# A nanobody against a Caldilineaceae methyltransferase

The nanobody covered a largely hydrophobic helical face and neighbouring loops on methylated-DNA--[protein]-cysteine S-methyltransferase from unclassified Caldilineaceae. All structures were computed, and every outcome reflects a predicted interface score, not a measured affinity.

Target sequence, possibly a single domain: MSAALTSESSLPTGVVNFTTAPCRYGAVLVAATGKGICDVHLDTNRDELTESYRRSAKSAVIWVDGDEQPPWLTAVLNLAEDPTYAFDYPLDIQGTPFQTAVWKALRKIPAGQTTTYGALANSIGKPAAIRAVGAACGANRLALVIPCHRALRKGSGPLDYRWGKAIKQKILAAEAAWVFDSIKTMPQ

Starting nanobody: QVKLEESGGGLVQAGRSLRLSCAASEHTSIINSMGWFRQAPGKERESVAVIIVAVGVTSYADSVKGRFTISRDNAKKTLYLQMNSLKPEDTAVYYCAAQFKGERNFVSWGQGTQVTVSS

Predicted starting complex, target first:
Amino acid sequence: MSAALTSESSLPTGVVNFTTAPCRYGAVLVAATGKGICDVHLDTNRDELTESYRRSAKSAVIWVDGDEQPPWLTAVLNLAEDPTYAFDYPLDIQGTPFQTAVWKALRKIPAGQTTTYGALANSIGKPAAIRAVGAACGANRLALVIPCHRALRKGSGPLDYRWGKAIKQKILAAEAAWVFDSIKTMPQ
Amino acid sequence: QVKLEESGGGLVQAGRSLRLSCAASEHTSIINSMGWFRQAPGKERESVAVIIVAVGVTSYADSVKGRFTISRDNAKKTLYLQMNSLKPEDTAVYYCAAQFKGERNFVSWGQGTQVTVSS
């Protein structure tokens, strides 16, 4: 571990507002600063989301009553319910130029579609960087909003997902169901 | 182009089982998802089950959950629908369909196979 890489404690400290809510995948935690949403995490255990976030926070965090319906929570809940929701709430994320390129490419993948790490690497002009693309997916802090659940390892290997294999499966199943609902309402 | 051919339909008594098969004529590396759809006379086509090929994740219509199972044999390039505890309401033409990587819609469809469930 490099002391320079742990220097997130040296970043200007901003107030982070956060809350949790139930969602179709279990529970979701959403955090935002004045600049936008900075964290979206998923778990089946809502209390663990809250406690884990307080333990890991490197800046002041303030719990907000979700019943007040902050717009950053509402935006994420709409996306959790409808994977095609036109999400346009501002984001407050930081990453290397490479991570940012990967995350931008991920956001172009429609619901109901999947890709491979290799295809993502090709799409950003770095075809040899397959492992680094996988690492960038794992570094994603914004579940759903940056849809890294749509990126897969090539072949029949196990599912990788920062918030757990079971949740990734649930999200992919919900997106498949959405595609089905869209088709059955169209004229043949 | 991936060409799909269904088989396994027929007449069956309520409570019995059928297994539908769907053979792909070409390699399926460009396929993102496959699914089964059905259409009863005078009704709109409805989804039955889907599988995301690369990960084996499935989704089912509520009306068939617990009774139907979608599966795929990658070596044989064959999609299956195991239909247990059949009801007269399951009577329909069943279609196999494929969604390609990069496509929003299911664009490759079989000709359909009739399933008739008698009471």
């Amino acid at each position: 571990m490099s002391a320079a890489l742990t220097s997130e404690s040296s970043l200007p400290t901003g107030v982070v507002n956060f809350t949790t809510a139930p969602c179709r995948y279990g529970a979701v935690l959403v955090a935002a600063t004045g600049k936008g949403i900075c964290d979206v995490h998923l778990d089946t255990n809502r209390d663990e989301l809250t406690e884990s976030y307080r333990r890991s926070a490197k800046s002041a965090v303030i719990w907000v009553d979700g019943d007040e319906q902050p717009p950053w929570l509402t935006a994420v809940l709409n996306l959790a319910e409808d994977p095609t929701y036109a999400f346009d709430y501002p984001l407050d994320i930081q990453g290397t130029p490479f991570q940012t390129a990967v995350w931008k490419a991920l956001r172009k993948i429609p619901a109901g579609q999947t890709t491979t790490y290799g295809a993502l690497a090709n799409s950003i002009g770095k075809p040899a960087a397959i492992r680094a693309v996988g690492a960038a997916c794992g570094a994603n802090r914004l579940a759903l909003v940056i849809p890294c659940h749509r990126a897969l390892r090539k072949g029949s290997g196990p599912l990788d997902y920062r918030w757990g294999k079971a949740i990734k499966q649930k999200i992919l199943a919900a997106e498949a169901a959405w595609v089905f609902d869209s088709i059955k309402t169209m004229p043949q | 182009q991936v060409k799909l051919e269904e088989s396994g339909g027929g007449l069956v008594q309520a409570g019995r089982s059928l297994r539908l098969s769907c053979a792909a004529s070409e390699h399926t590396s460009i396929i993102n998802s496959m699914g089964w759809f059905r259409q009863a006379p005078g009704k709109e086509r409805e989804s039955v089950a889907v599988i995301i090929v690369a990960v084996g994740v499935t989704s089912y219509a509520d009306s068939v959950k617990g009774r139907f199972t979608i599966s795929r044999d990658n070596a044989k390039k064959t999609l299956y629908l195991q239909m247990n505890s059949l009801k007269p309401e399951d009577t329909a033409v069943y279609y196999c369909a494929a969604q390609f990587k990069g496509e929003r819609n299911f664009v490759s469809w079989g000709q359909g196979t009739q399933v008739t469930v008698s009471s």

Numbering runs sequentially along each chain, without an antibody scheme. Initially, CDR2 and the framework lay along the target helix bearing L172, A176 and F180, while CDR1 and CDR3 hydrogen-bonded to target loop G112–T114. Each candidate was compared with the parent sequence, the best design up to that point.

## V55→I

Predicted affinity was essentially unchanged by V55→I in CDR2. Valine had touched target L152, and the longer isoleucine also reached L172, without evident benefit. Valine stayed.

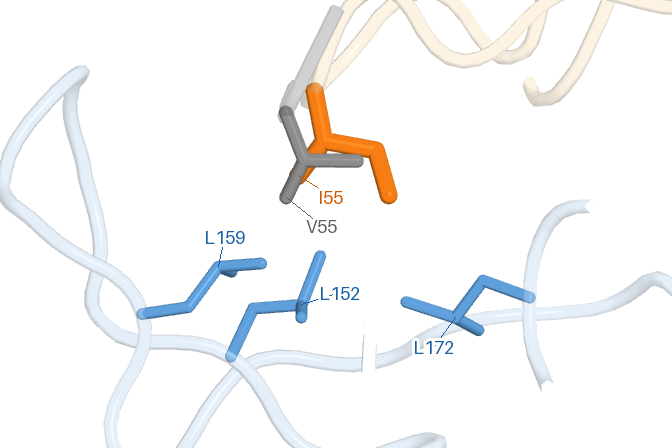
V55→I near target L152, L159 and L172, with the old side chain gray, the new one orange and target residues blue. Only one of the repeated predictions is pictured each time, with dashes for its possible hydrogen bonds; some don't hold up in repeat predictions, and the text doesn't count them.

## V50→I

The V50→I candidate, also in CDR2, scored level with the parent sequence. Both side chains rested against target A176 and F180, so the extra carbon found no new partner and was not kept.

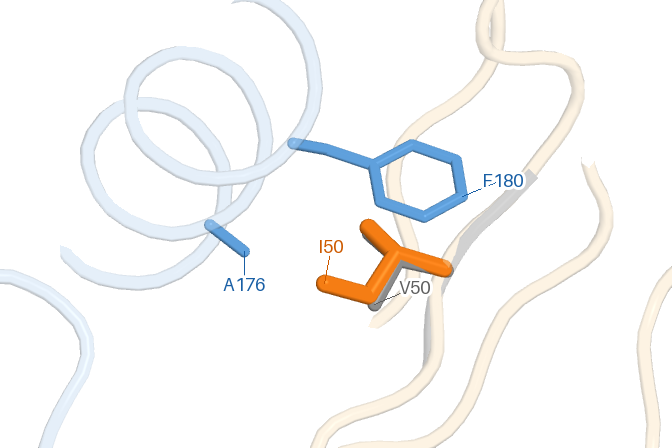
V50→I beside target A176 and F180.

## S59→P

With S59→P in CDR2, computed binding went down. Serine had lain against target A177, whereas the proline candidate could not be placed reliably. Proline removes a backbone NH and restricts the chain, which may have disturbed this strand.

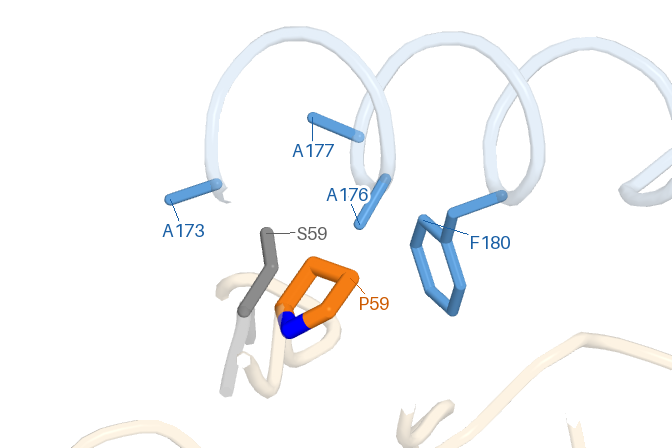
S59→P with target A173, A176, A177 and F180.

## Q99→K

Replacing Q99→K in CDR3 decreased predicted affinity sharply. Glutamine had only grazed target G112, Q113 and V179, and with lysine the binding mode became uncertain. Such slight contacts hardly explain the loss, though the neutral amide may have suited its surroundings.

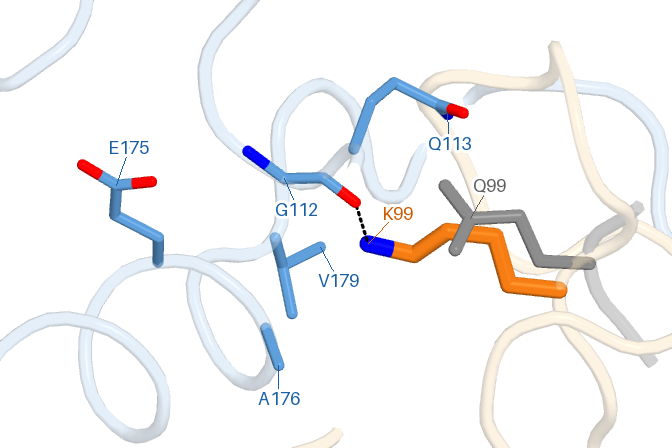
Q99→K near target G112, Q113, E175 and V179.

## V55→Y

The V55→Y candidate scored far below the parent sequence. Valine's contact with target L152 gave way to an unreliable model of the complex. Since isoleucine had been tolerated, this site probably had room for a modest aliphatic group but not an aromatic ring.

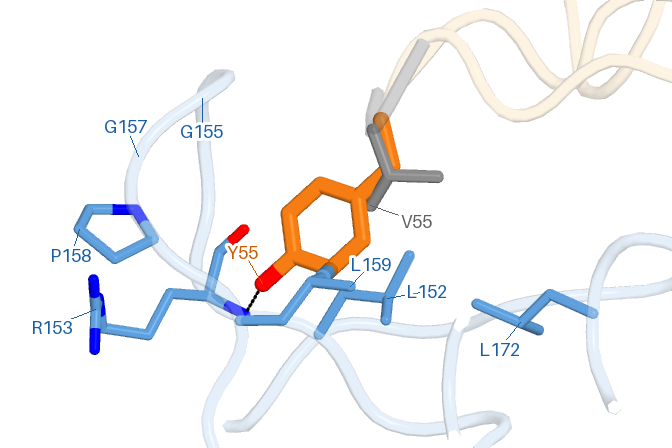
V55→Y among target L152, G155, L159 and L172.

## N32→R

Computed binding fell steeply with N32→R in CDR1. Asparagine had hydrogen-bonded to the backbone of target G112 and T114, bonded additionally to T114, and leaned on Q113. Arginine yielded no dependable arrangement. It can donate hydrogen bonds, but was probably too long to reproduce these.

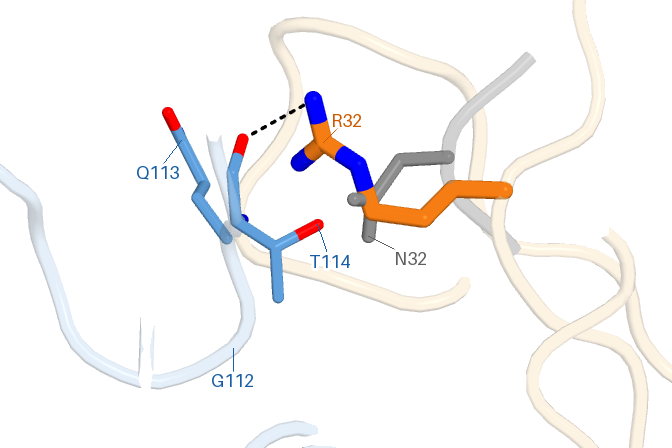
N32→R at target G112, Q113 and T114.

## N32→F

The N32→F candidate was predicted to bind much more weakly. Its position on the target was uncertain, and a phenyl ring cannot supply asparagine's hydrogen bonds to G112 and T114. Together with arginine, this suggested a need for a compact polar side chain.

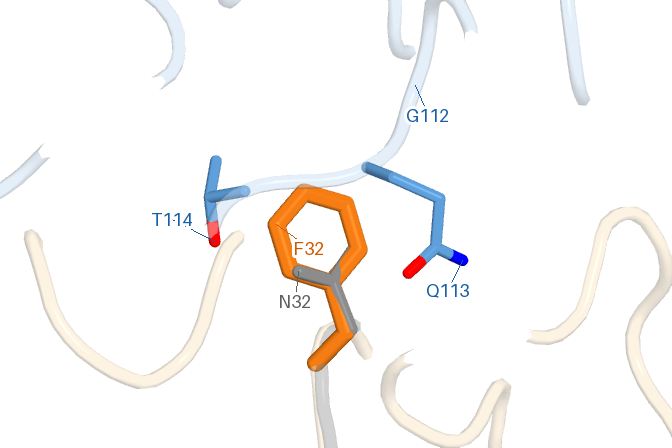
N32→F laid onto the earlier design's pose, beside target G112, Q113 and T114.

## I52→W

A large decrease in predicted affinity followed I52→W in CDR2. Isoleucine had sat against target L172 and A176, a helical turn apart, while tryptophan left the docking unresolved. The indole was probably too bulky for this close fit, and the starting design remained the parent sequence.

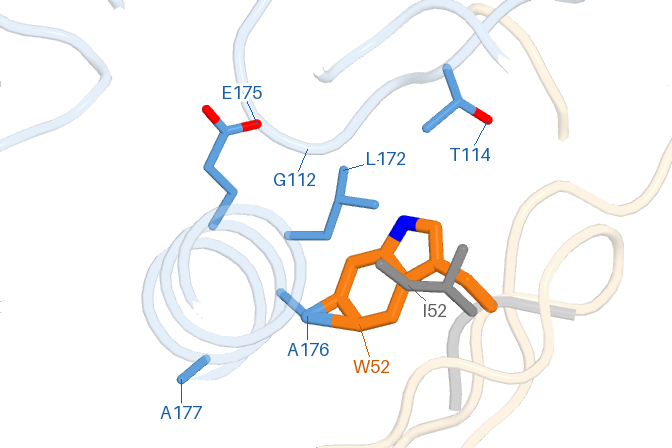
I52→W near target L172, E175 and A176.

## R104→P

With R104→P in CDR3, predicted affinity increased. Arginine had merely brushed target V179, whereas proline settled against P110 and Q113. Binder Q99 and V107 gained contacts with target F180 and I183, respectively, although F37 left I183, S47 left F180 and E103 lost its backbone bond to Q113. Proline may have stiffened the loop while offering a compact packing surface. This candidate became the parent sequence.

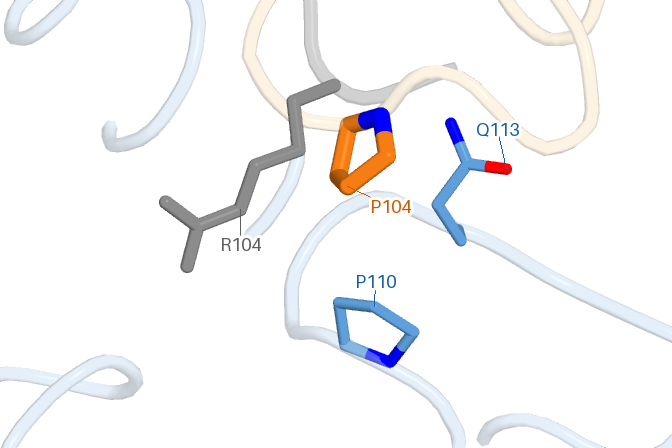
R104→P beside target P110 and Q113.

## F100→D

Computed binding rose strongly with F100→D in CDR3, and the replacement was carried forward. Both residues hydrogen-bonded to target Q113 through their backbone, so direct contacts did not explain the gain. Elsewhere, binder F37 reached target M186 and S47 met F180 and D181, while Q99, P104 and V107 lost contact with F180, P110 and I183, respectively. Aspartate may simply have suited a position where the aromatic ring had no target partner.

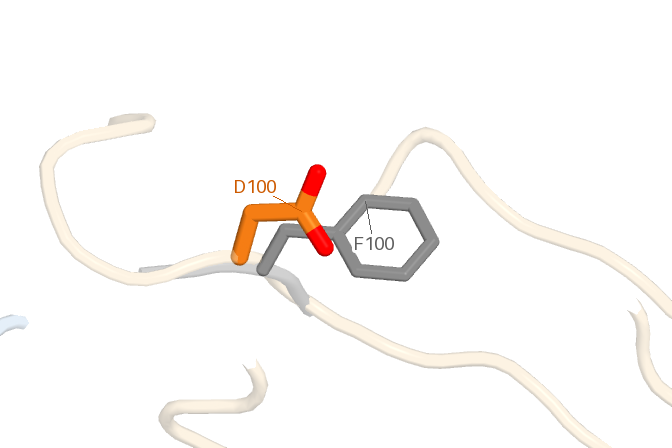
F100→D, with no target residue close enough to be drawn.

## Q99→V

The Q99→V candidate scored well below the parent sequence, a large drop. Valine touched target F180, where glutamine had only skimmed G112, Q113 and V179. However, binder E103 lost its backbone bond to target Q113, S47 left D181, and F37 shifted from M186 to K184. With lysine also disfavored, glutamine perhaps helped to shape CDR3.

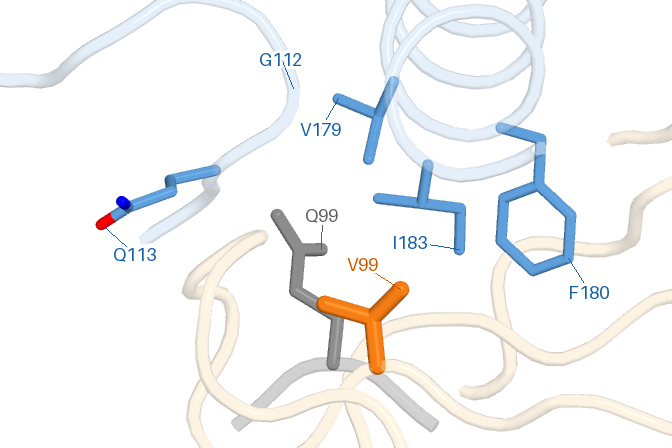
Q99→V near target Q113, V179, F180 and I183.

## V57→I

With V57→I in CDR2, the nanobody was predicted to bind more tightly. Isoleucine kept valine's contacts with target L172 and A173 and extended to Q169, although binder S59 lost touch with A173. The added carbon plausibly covered more of the helix. It joined P104 and D100 in the parent sequence.

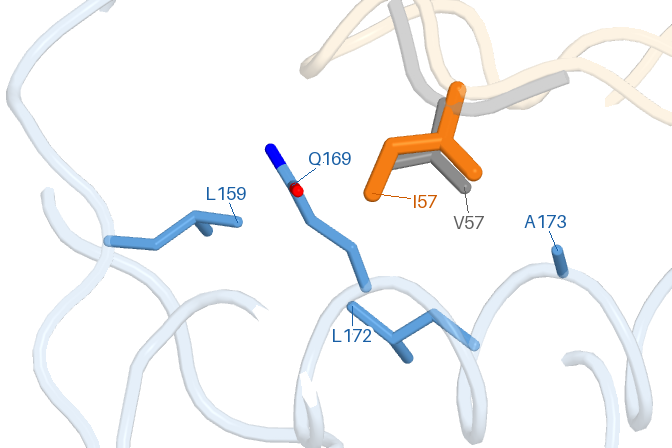
V57→I beside target Q169, L172 and A173.

## E103→D

Predicted affinity decreased with E103→D in CDR3. Glutamate's backbone had bonded to target Q113, but aspartate made no lasting contact. Binder Q99 and P104 engaged Q113 instead, while F106 came away from target V179 and F180. Since the charge was conserved, altered loop geometry was a likely cause.

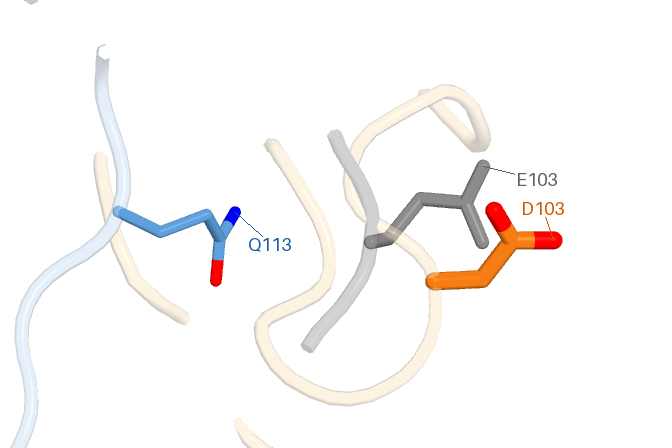
E103→D near target Q113.

## N105→Y

N105→Y in CDR3 sent computed binding sharply down. Asparagine had scarcely met target V179, and tyrosine reached M186, but framework R45 lost both its packing against target I183 and its hydrogen bond to that backbone. The ring may have been accommodated at the framework's expense.

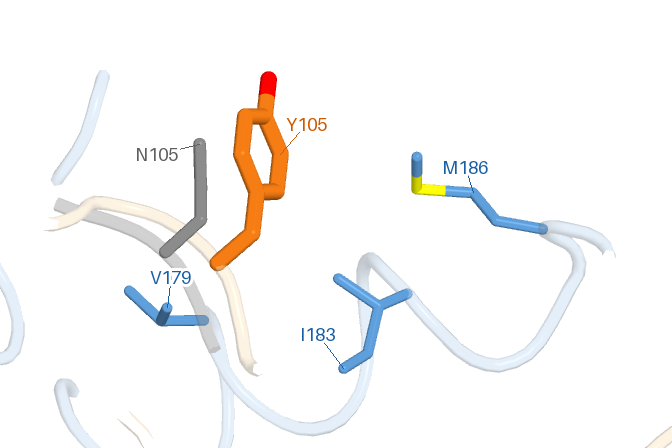
N105→Y with target V179, I183 and M186.

## F106→V

The F106→V candidate, another CDR3 change, scored below the parent sequence. Phenylalanine had spanned target V179, F180 and I183, whereas valine held no consistent contact, probably for lack of reach. Binder R45 and S47 also lost I183 and F180, respectively, and new contacts from Y95, P104 and V107 did not compensate.

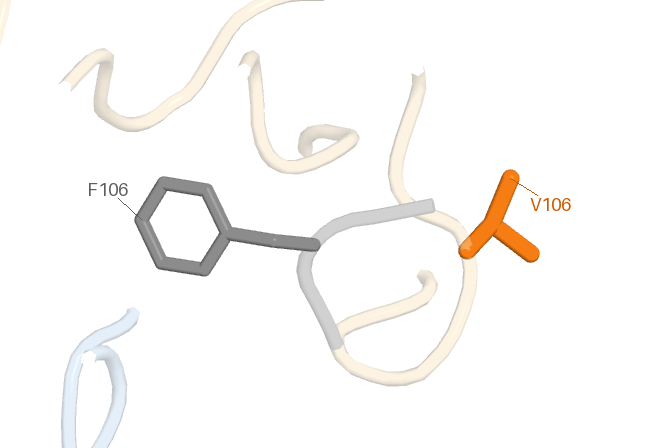
F106→V with the old binder laid onto the new pose and no target residue close enough to be drawn.

## G35→V

Much weaker binding was predicted for G35→V in CDR1. Valine pressed against target F180, which glycine had hardly touched, but binder F106 lost V179 and F180. Binder Q99 gained a bond to target Q113 as E103 lost its own. Glycine had probably left space that F180 and CDR3 needed.

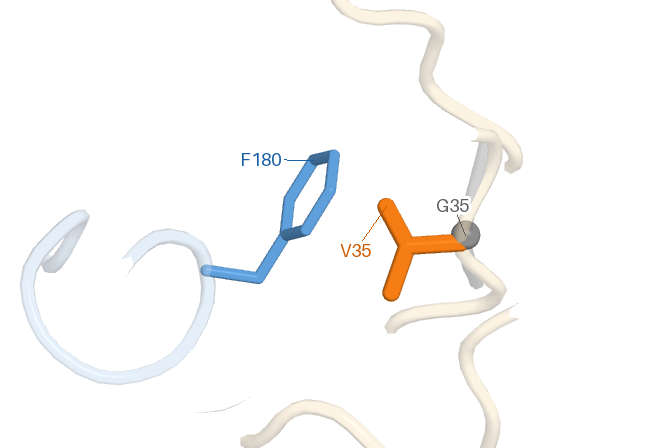
G35→V beside target F180.

## The final design

The best design combined R104→P, F100→D and V57→I. It scored far above the start, with a confidently predicted interface.

Final nanobody: QVKLEESGGGLVQAGRSLRLSCAASEHTSIINSMGWFRQAPGKERESVAVIIVAVGITSYADSVKGRFTISRDNAKKTLYLQMNSLKPEDTAVYYCAAQDKGEPNFVSWGQGTQVTVSS

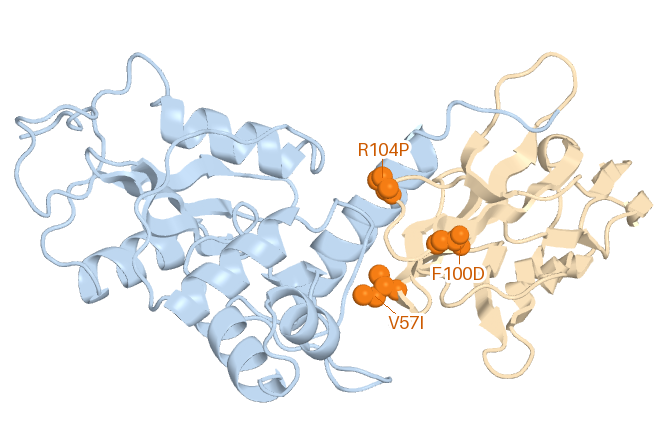
The final complex, with the target pale blue, the binder pale orange and the side chains changed by V57→I, F100→D and R104→P as orange spheres.

## What the predictions favor

Along the target helix, the predictions favored medium aliphatic side chains: valine or isoleucine at binder positions 50 and 55, and isoleucine at 52 and 57. Around target F180 they favored aromatic F106, with G35 leaving room. Framework F37, R45, S47 and W109 extended the modelled interface toward target P187, though none was varied.

Target loop G112–T114 called for polar partners: the short amide of binder N32, hydrogen bonds from K101, and the backbone of D100, G102 and E103. Within CDR3, the predictions preferred aspartate at 100 and proline at 104, while retaining Q99, E103 and N105.

They argued against large rings at binder positions 32, 52, 55 and 105, arginine at 32, valine at 35, proline at 59, lysine or valine at 99, and shortening 103 or 106. A new hydrophobic contact was a poor trade when established packing or hydrogen bonds were lost with it.